The target is a predicted nuclease of the RNase H fold, HicB family, from Synergistales.

Target sequence: MSRSDRYRYPAILGYDVPTGRYYVLWPDLPGCTTTADTEDQALGNAQEAMSLHLWGMEDDGDPIPPPTPIQHLNLSEYEEDGNKFVVILVEIWMPSFRERMATKQRKEQVNASA

Starting nanobody, numbered sequentially along the chain: QVQLVESGGGLVQAGDSLRVSCAGSGFTFRKYAVGWFRQAPGKEREFVASINPLDNTEYADSVRGRFTISRDNAESMMYLQMNSLKPEDTAVYYCAARKLTYQLLLSPEEYAYWGQGTQVTVSS

This is the structural model for those sequences.
């Protein structure tokens, strides 16, 4: 599949009692996770974490799995954890993130040459 | 072939500063989250600090305010500046890396690559 300018994936936003932290994970994006001390931080971190993960998959040429529609999402393994959670939809705009990463890389090259 | 090599350890006195370094090779360094762990004799390896590909950082409470993690992606280097060292900071310091994670608080088993370690000894 060609890369997309916009990605939208379901994510699990939960609260982990042992650590006292919120977590976000994506059933369709294995290895993409983040945590935070508050729900608001978790939502912001989710934007950043999903952007970084998909940017890396694009850059590596990895096939990007399609998002699972909410009505087909299997939640049973998350219900067995006993943690409270909700499903959220995380949407990102990739051109801004790609430019941010390109700018960061250009600045790193200039500083190394100085 | 992925390699991580620590350097810069040594013997210092309490209150001194020391900077340890981690050189990465065999991978695209800027795409990795990297972190520092330490292990004192008879203890489990413990988290010290981490930095993700977006330059967000996190620290263990025992070092917050005294240690600073940083990275130089152009040179494929990560650093740990250790100030106000205490005898309790005595340990072997390890660097570790995992591809493309935003998460800062990873357990040791979640890191894919490890260095051999560098000894830091803080005498009282």
């Amino acid at each position: 599949m060609s890369r997309s300018d916009r990605y939208r994936y379901p994510a699990i936003l939960g609260y982990d009692v042992p650590t006292g932290r919120y977590y976000v994970l994506w059933p369709d994006l294995p290895g993409c996770t983040t945590t935070a001390d508050t729900e608001d931080q978790a939502l912001g971190n989710a934007q950043e974490a999903m952007s970084l993960h998909l940017w890396g998959m694009e850059d590596d040429g990895d096939p990007i799995p399609p998002p699972t529609p909410i009505q087909h999402l299997n939640l049973s393994e998350y219900e067995e954890d006993g943690n409270k959670f909700v499903v959220i939809l995380v949407e990102i705009w990739m051109p801004s993130f790609r430019e941010r990463m390109a700018t960061k890389q250009r600045k790193e090259q200039v500083n190394a040459s100085a | 072939q992925v390699q991580l090599v620590e350097s810069g350890g040594g013997l210092v006195q309490a209150g001194d500063s020391l900077r340890v370094s981690c050189a990465g090779s065999g991978f695209t360094f800027r795409k990795y989250a990297v972190g520092w762990f330490r292990q004192a004799p008879g203890k489990e390896r413990e988290f010290v600090a981490s930095i993700n590909p977006l330059d967000n950082t996190e620290y263990a409470d025992s070092v917050r305010g005294r240690f600073t993690i940083s990275r130089d992606n152009a040179e494929s280097m990560m650093y740990l500046q250790m100030n106000s060292l205490k005898p309790e900071d005595t340990a072997v310091y390890y660097c570790a890396a995992r591809k493309l994670t935003y998460q800062l608080l990873l357990s040791p088993e979640e890191y894919a690559y490890w260095g051999q370690g560098t000894q830091v000894t803080v005498s009282s």

All structures and binding outcomes described here are computed rather than measured.

## Round 1: L54 and Y102

The binder receives L54→Y in CDR2 and Y102→I in CDR3. L54 rests against the target's E48, F97 and M101, while Y102 lies along its helical residues N45, E48 and A49, hydrogen-bonding to N45. Relative to the starting design, the pair seems to strongly disfavor complex formation. No reliable pose emerges, so there are no new contacts to inspect.

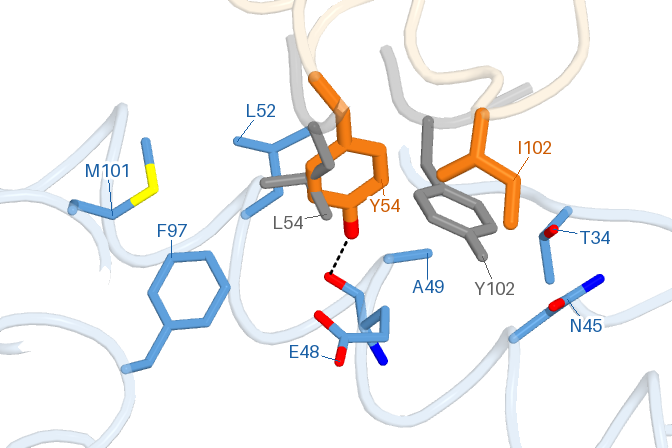
L54→Y and Y102→I near target N45, E48, F97 and M101, with old side chains gray, new ones orange and target residues blue. In every panel, a dashed line is a polar contact in that particular model; the discussion ignores those that don't recur across predictions.

## Round 2: L54 and Y102

The same positions, facing the same target helices, now take L54→V and Y102→F. The computation predicts much weaker binding and cannot place the binder with confidence. These replacements are milder, but valine shortens the reach toward target F97 and M101, and phenylalanine lacks tyrosine's hydroxyl. Either could matter.

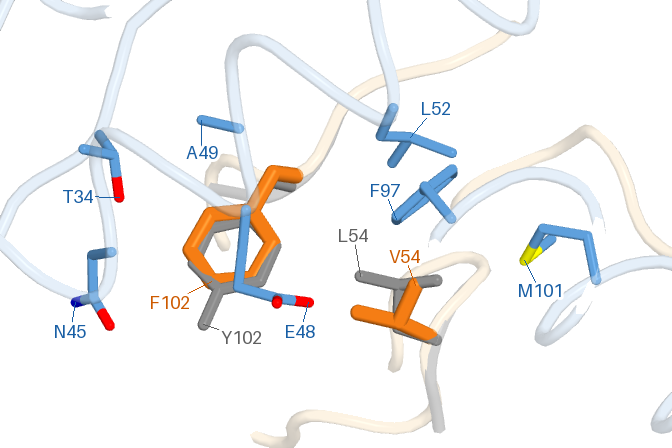
L54→V and Y102→F near target N45, E48, F97 and M101.

## Round 3: L100 and Y102

Y102→F is now paired with L100→F, at a CDR3 leucine that sits against the target's W55 and G56. Predicted affinity falls far below that of the starting design, and the pose is uncertain. Y102→F is shared with round 2, which makes it a suspect without clearing its partner.

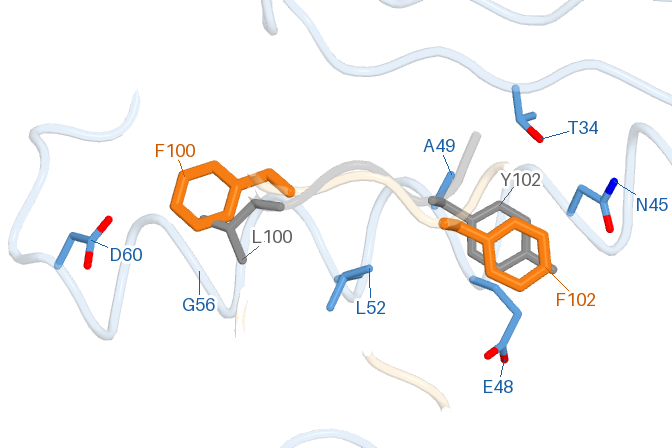
L100→F and Y102→F near target N45, E48, L52 and G56.

## Round 4: L54 and Y102

L54→F puts a ring where leucine meets target F97 and M101, and Y102→G removes the side chain lying along target N45, E48 and A49. With the start as baseline, the pair sharply lowers predicted affinity. No dependable pose results. Glycine plausibly leaves a gap and loosens the loop.

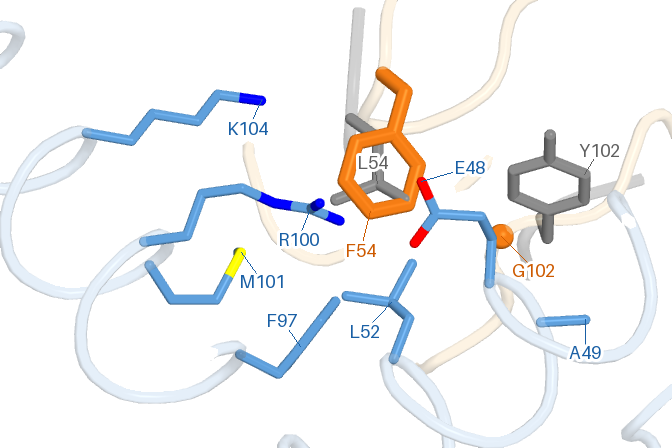
L54→F and Y102→G near target E48, A49, F97 and M101.

## Round 5: K31 and Q103

This round tries K31→N in CDR1 and Q103→H in CDR3. K31 touches the target's W55 and forms salt bridges with D59 and D60; Q103 contacts the strand at T34 and T35, hydrogen-bonding to T35. Given these replacements, the model expects greatly diminished binding. The pose is unresolved, but asparagine cannot form salt bridges, and histidine may not reproduce glutamine's bonding geometry.

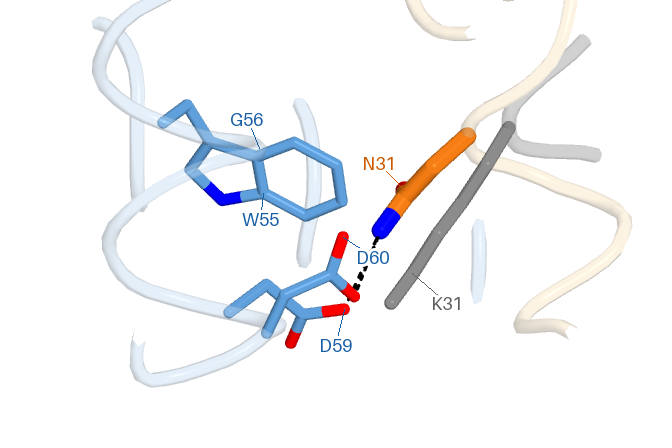
K31→N near target W55, D59 and D60.

## Round 6: L54, T101 and Y102

L54→F and Y102→F, at the helix-facing positions already tried, are joined by T101→L, where a CDR3 threonine only grazes target L52. When these are applied, the modelled interaction weakens severely. No trustworthy complex is available to show whether added hydrophobic bulk or the missing tyrosine hydroxyl is responsible.

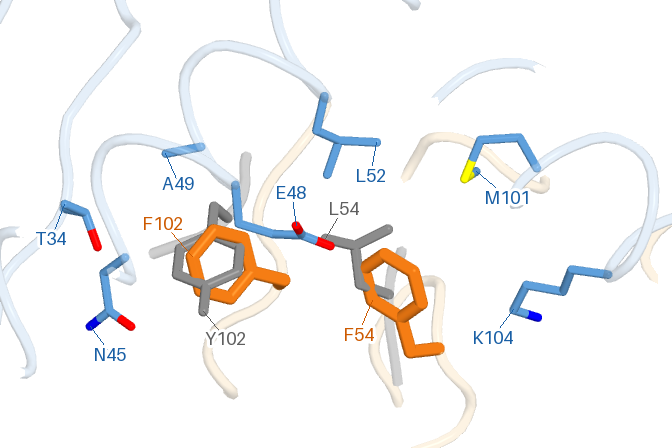
L54→F and Y102→F near target N45, E48, L52 and M101.

## Round 7: L100, Y102 and L105

CDR3 takes L100→I, Y102→I and L105→Y. L100 meets target W55 and G56, Y102 bonds to target N45, and L105 just brushes target R21. Relative to the start, the set seems to strongly disfavor complex formation. Again the binder finds no convincing placement, as with every variant so far that lacks Y102.

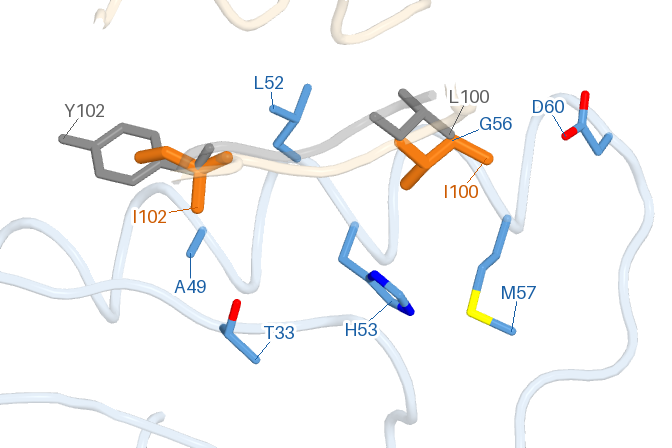
L100→I and Y102→I near target A49, L52 and G56.

## Round 8: K99 and L105

The replacements are K99→H and L105→F, both in CDR3. K99 forms a salt bridge with target D60, and L105 has only its slight contact with target R21. The computation predicts stronger binding, and this variant becomes the current lead.

F105 settles against target T33, while H99 scarcely reaches D60 and the binder's L100 loses contact with target W55. The new ring's packing may outweigh the lost salt bridge, though neither replacement is tested alone.

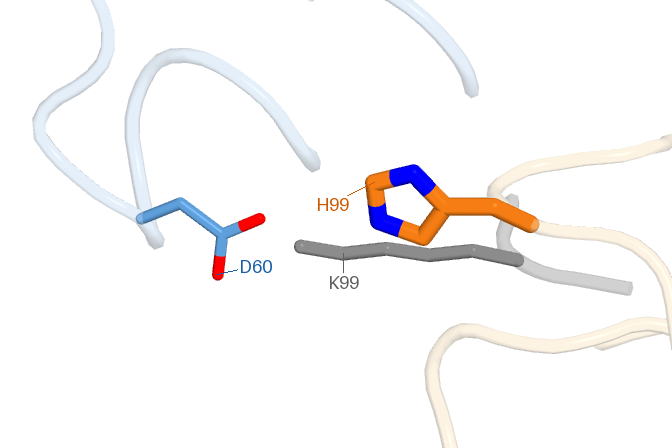
K99→H beside target D60.

## Round 9: D55 and Y102

D55→N is combined with Y102→F. The binder's D55, in CDR2, pairs with target K104 but also sits near the like-charged E108; Y102 still lies along target N45, E48 and A49. Predicted affinity drops far below that of the current lead, with no reliable pose. Neutralizing D55 would ease the repulsion but sacrifice the salt bridge, and Y102→F confounds the comparison.

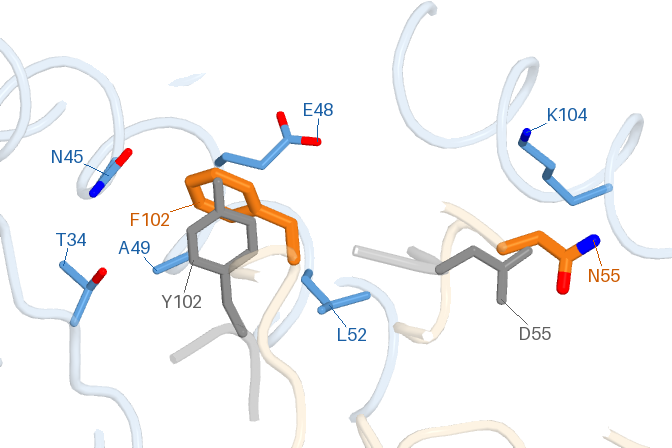
D55→N and Y102→F near target N45, E48 and K104.

## Round 10: L54 and T101

L54→V shortens the side chain resting on target F97 and M101, and T101→E adds a charge where threonine skims target L52. With the current lead as baseline, the pair greatly lowers predicted affinity.

V54 keeps the F97 and M101 contacts, while E101 only brushes target G31, C32, T33 and L52. The binder's R98 loses its hydrogen bond to the G31 backbone, and F105 leaves T33. A glutamate with no positive partner may be unsettling CDR3.

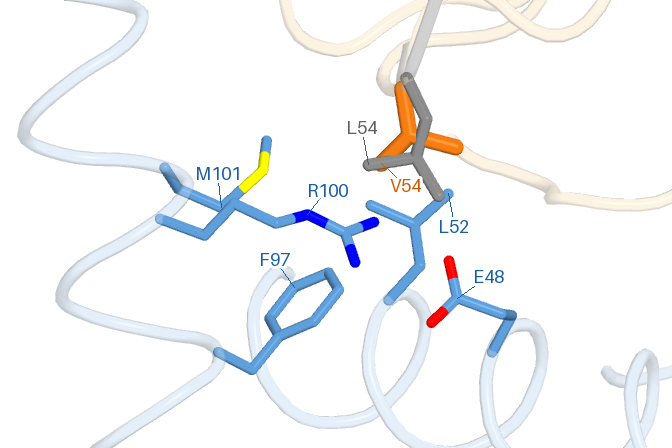
L54→V near target E48, F97 and M101.

## Round 11: N56, L100 and Y111

This round makes N56→R in CDR2, with L100→F and Y111→D in CDR3. Neither N56 nor Y111 has a steady target contact, and L100 rests on target G56. Given these replacements, the model expects greatly improved binding, and all three enter the current lead.

F100 spreads across target L52, W55, G56 and D59, and R56 hydrogen-bonds to target N45; D111 makes no lasting contact. Y102 gains a hydrogen bond to target E48, although the binder's R30 and K31 let go of target W55. Glycine leaves a hollow on a helix surface, which probably suits a flat ring. Credit cannot be divided, but L100→F is evidently tolerated here, casting more suspicion on Y102→F in round 3.

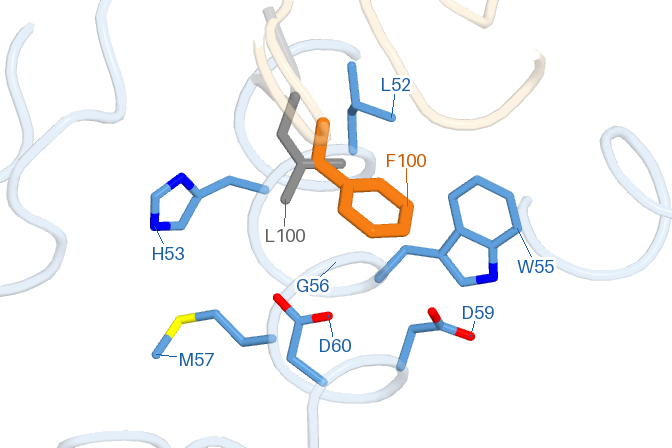
L100→F near target L52, W55, G56 and D59.

## Round 12: P53 and L106

P53→V replaces a CDR2 proline lying against target L52, and L106→Y replaces a CDR3 leucine covering target T33, T34 and T35. When these are applied, the modelled interaction weakens severely.

V53 keeps the L52 contact, but Y106 only grazes T33. The binder's R56 trades its bond to target N45 for a salt bridge with E48, close to the target's like-charged R100. Tyrosine may fit the strand poorly, and losing proline may loosen CDR2.

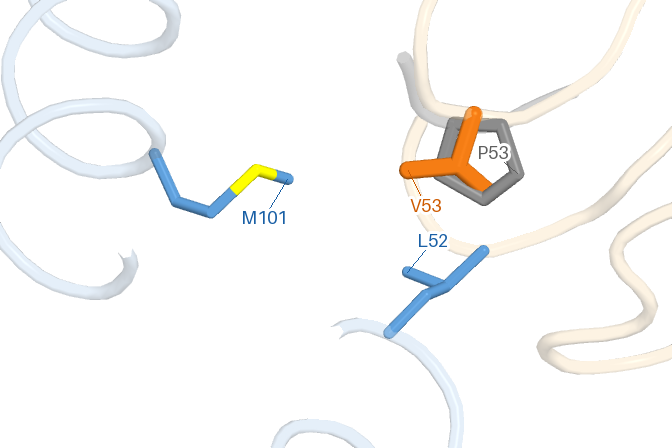
P53→V near target L52 and M101.

## Round 13: H99 and S107

H99→K restores the original lysine where histidine hardly reaches target D60, and S107→I changes a CDR3 residue with no steady target contact. Relative to the current lead, the pair seems to favor complex formation, and both are carried forward.

K99 regains the salt bridge with D60, while I107 forms no stable contact. Lysine's reach and dependable charge are the likelier explanation, though isoleucine could act indirectly. This also hints that round 8 improved despite H99.

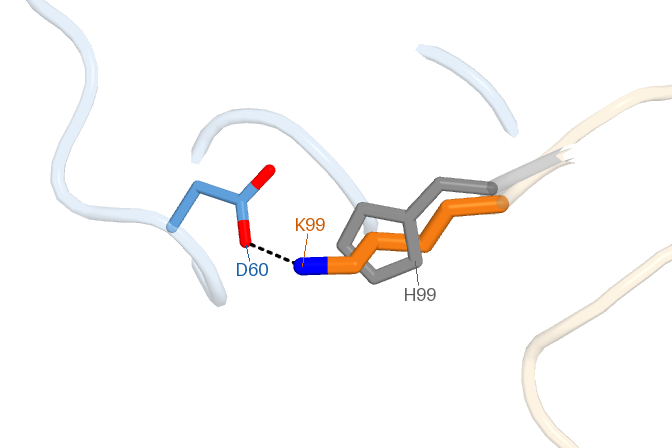
H99→K beside target D60.

## Round 14: L54 and F105

L54→R and F105→E put charges in place of hydrophobic side chains. L54 contacts target E48, F97 and M101; F105 now only skims target R21 and T35. The computation predicts much weaker binding.

R54 forms a salt bridge with E48 but presses against the target's positive R100, and E105 finds no steady partner. The binder's R56 loses target N45, and its F100 slips off target L52 and D59. Repulsion and the cost of burying charge may outweigh the new bridge.

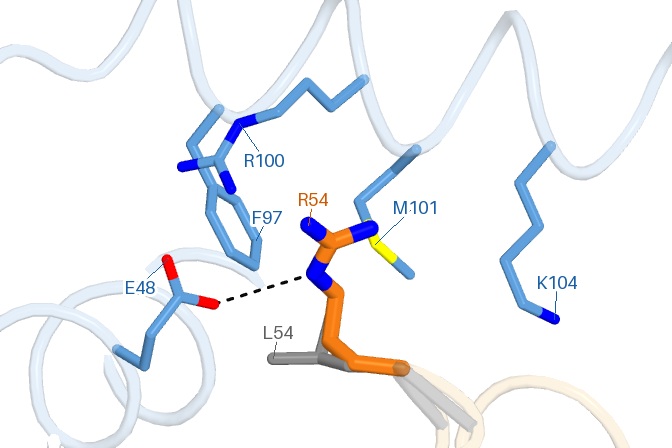
L54→R near target E48, F97, R100 and M101.

## Round 15: P53, T101 and Y102

The replacements are P53→R, T101→L and Y102→L. P53 contacts target L52 and bonds through its backbone to K104, T101 grazes L52, and Y102 spans target T34, N45, E48, A49 and L52. Predicted affinity falls far below that of the current lead. No credible pose emerges, but leucine cannot supply tyrosine's hydrogen bonds, and arginine may crowd the proline's site.

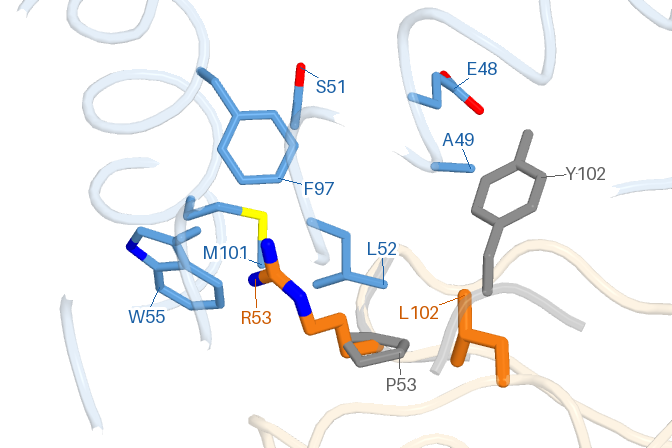
P53→R and Y102→L near target E48, L52 and W55, with the variant laid onto the earlier design's pose.

## Round 16: D55 and Y102

D55→W removes the binder's salt bridge to target K104, and Y102→R replaces the ring that hydrogen-bonds to target N45 and E48. With the current lead as baseline, the pair sharply lowers predicted affinity. The pose is uncertain. Arginine could in principle pair with E48, but probably cannot fill the site as a ring does.

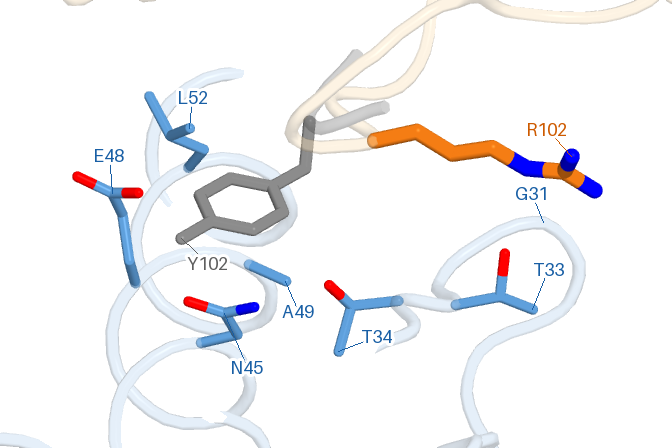
Y102→R near target T34, N45, E48 and L52.

## Round 17: T101 and Y102

T101→R and Y102→R put arginines at the light contact with target L52 and at the extensive one around N45 and E48. Given these replacements, the model expects greatly diminished binding.

The binder shifts. R101 forms salt bridges with target D60 and D62, R102 only brushes target P30, and K99 loses its bridge to D60. New charge pairs apparently do not compensate for vacating the tyrosine's site.

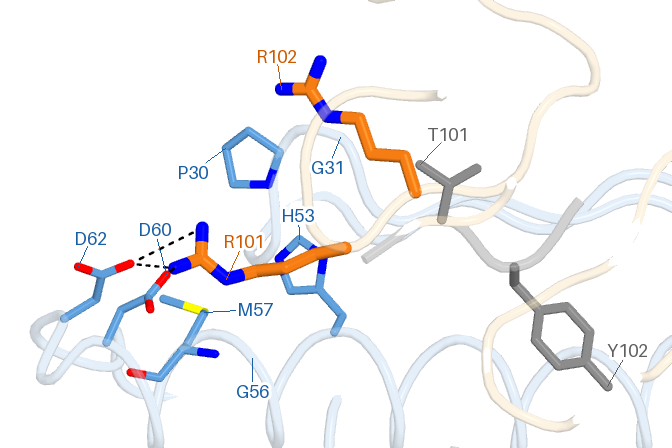
T101→R and Y102→R near target P30, D60 and D62, with the old binder laid onto the new pose.

## Round 18: D55 and Y102

D55→Y replaces the aspartate paired with target K104, and Y102→F removes the hydroxyl from the tyrosine bonded to target N45 and E48. When these are applied, the modelled interaction weakens severely.

Y55 hydrogen-bonds to target E108 but gives up the salt bridge. F102 still lies on target T34, N45, E48 and A49, without the hydrogen bonds. Ring packing alone may be insufficient, though the loss at position 55 could also explain the result.

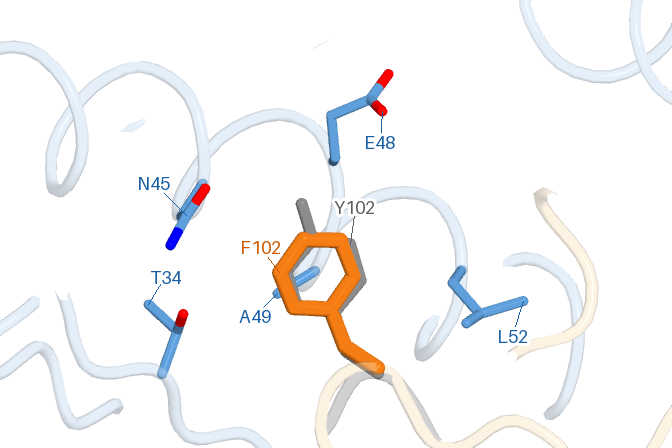
Y102→F near target T34, N45, E48 and A49.

## What this target wants

The best design overall comes from round 13 and carries N56→R, L100→F, L105→F, S107→I and Y111→D. Its interface is confidently modelled, and it is predicted to bind far better than the start.

Final sequence: QVQLVESGGGLVQAGDSLRVSCAGSGFTFRKYAVGWFRQAPGKEREFVASINPLDRTEYADSVRGRFTISRDNAESMMYLQMNSLKPEDTAVYYCAARKFTYQLFLIPEEDAYWGQGTQVTVSS

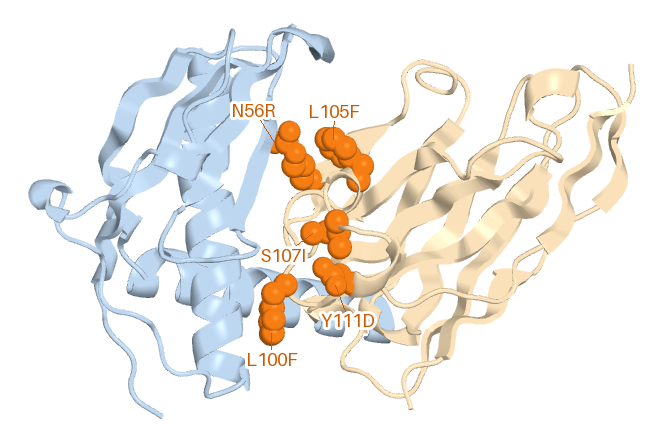
The whole final complex, with the target pale blue, the binder pale orange and side chains that differ from the start as orange spheres.

The predictions favor aromatic side chains against the target helix running through N45 to D60. Tyrosine at binder position 102 both packs and hydrogen-bonds around N45 and E48; every variant lacking it fares far worse, although it is never replaced alone. Phenylalanine at 100 covers target L52, W55 and G56. Beside these, the favored designs keep compact hydrophobic residues: P53 on target L52, L54 on F97 and M101, and L106 on the T33 to T35 strand.

Around that core, the predictions favor matched polar partners. The binder's K31 and K99 meet target D59 and D60, and its D55 meets K104. Hydrogen bonds link binder R56 to target N45, Q103 to T34 and T35, R30 to Q105, and framework N73 to E108.

The changes to avoid, judging from combined replacements, are losing Y102, resizing or charging L54, removing the acid at 55, charging position 101 and putting a bulky ring at 106. A new salt bridge is not expected to help if it costs the packing already in place.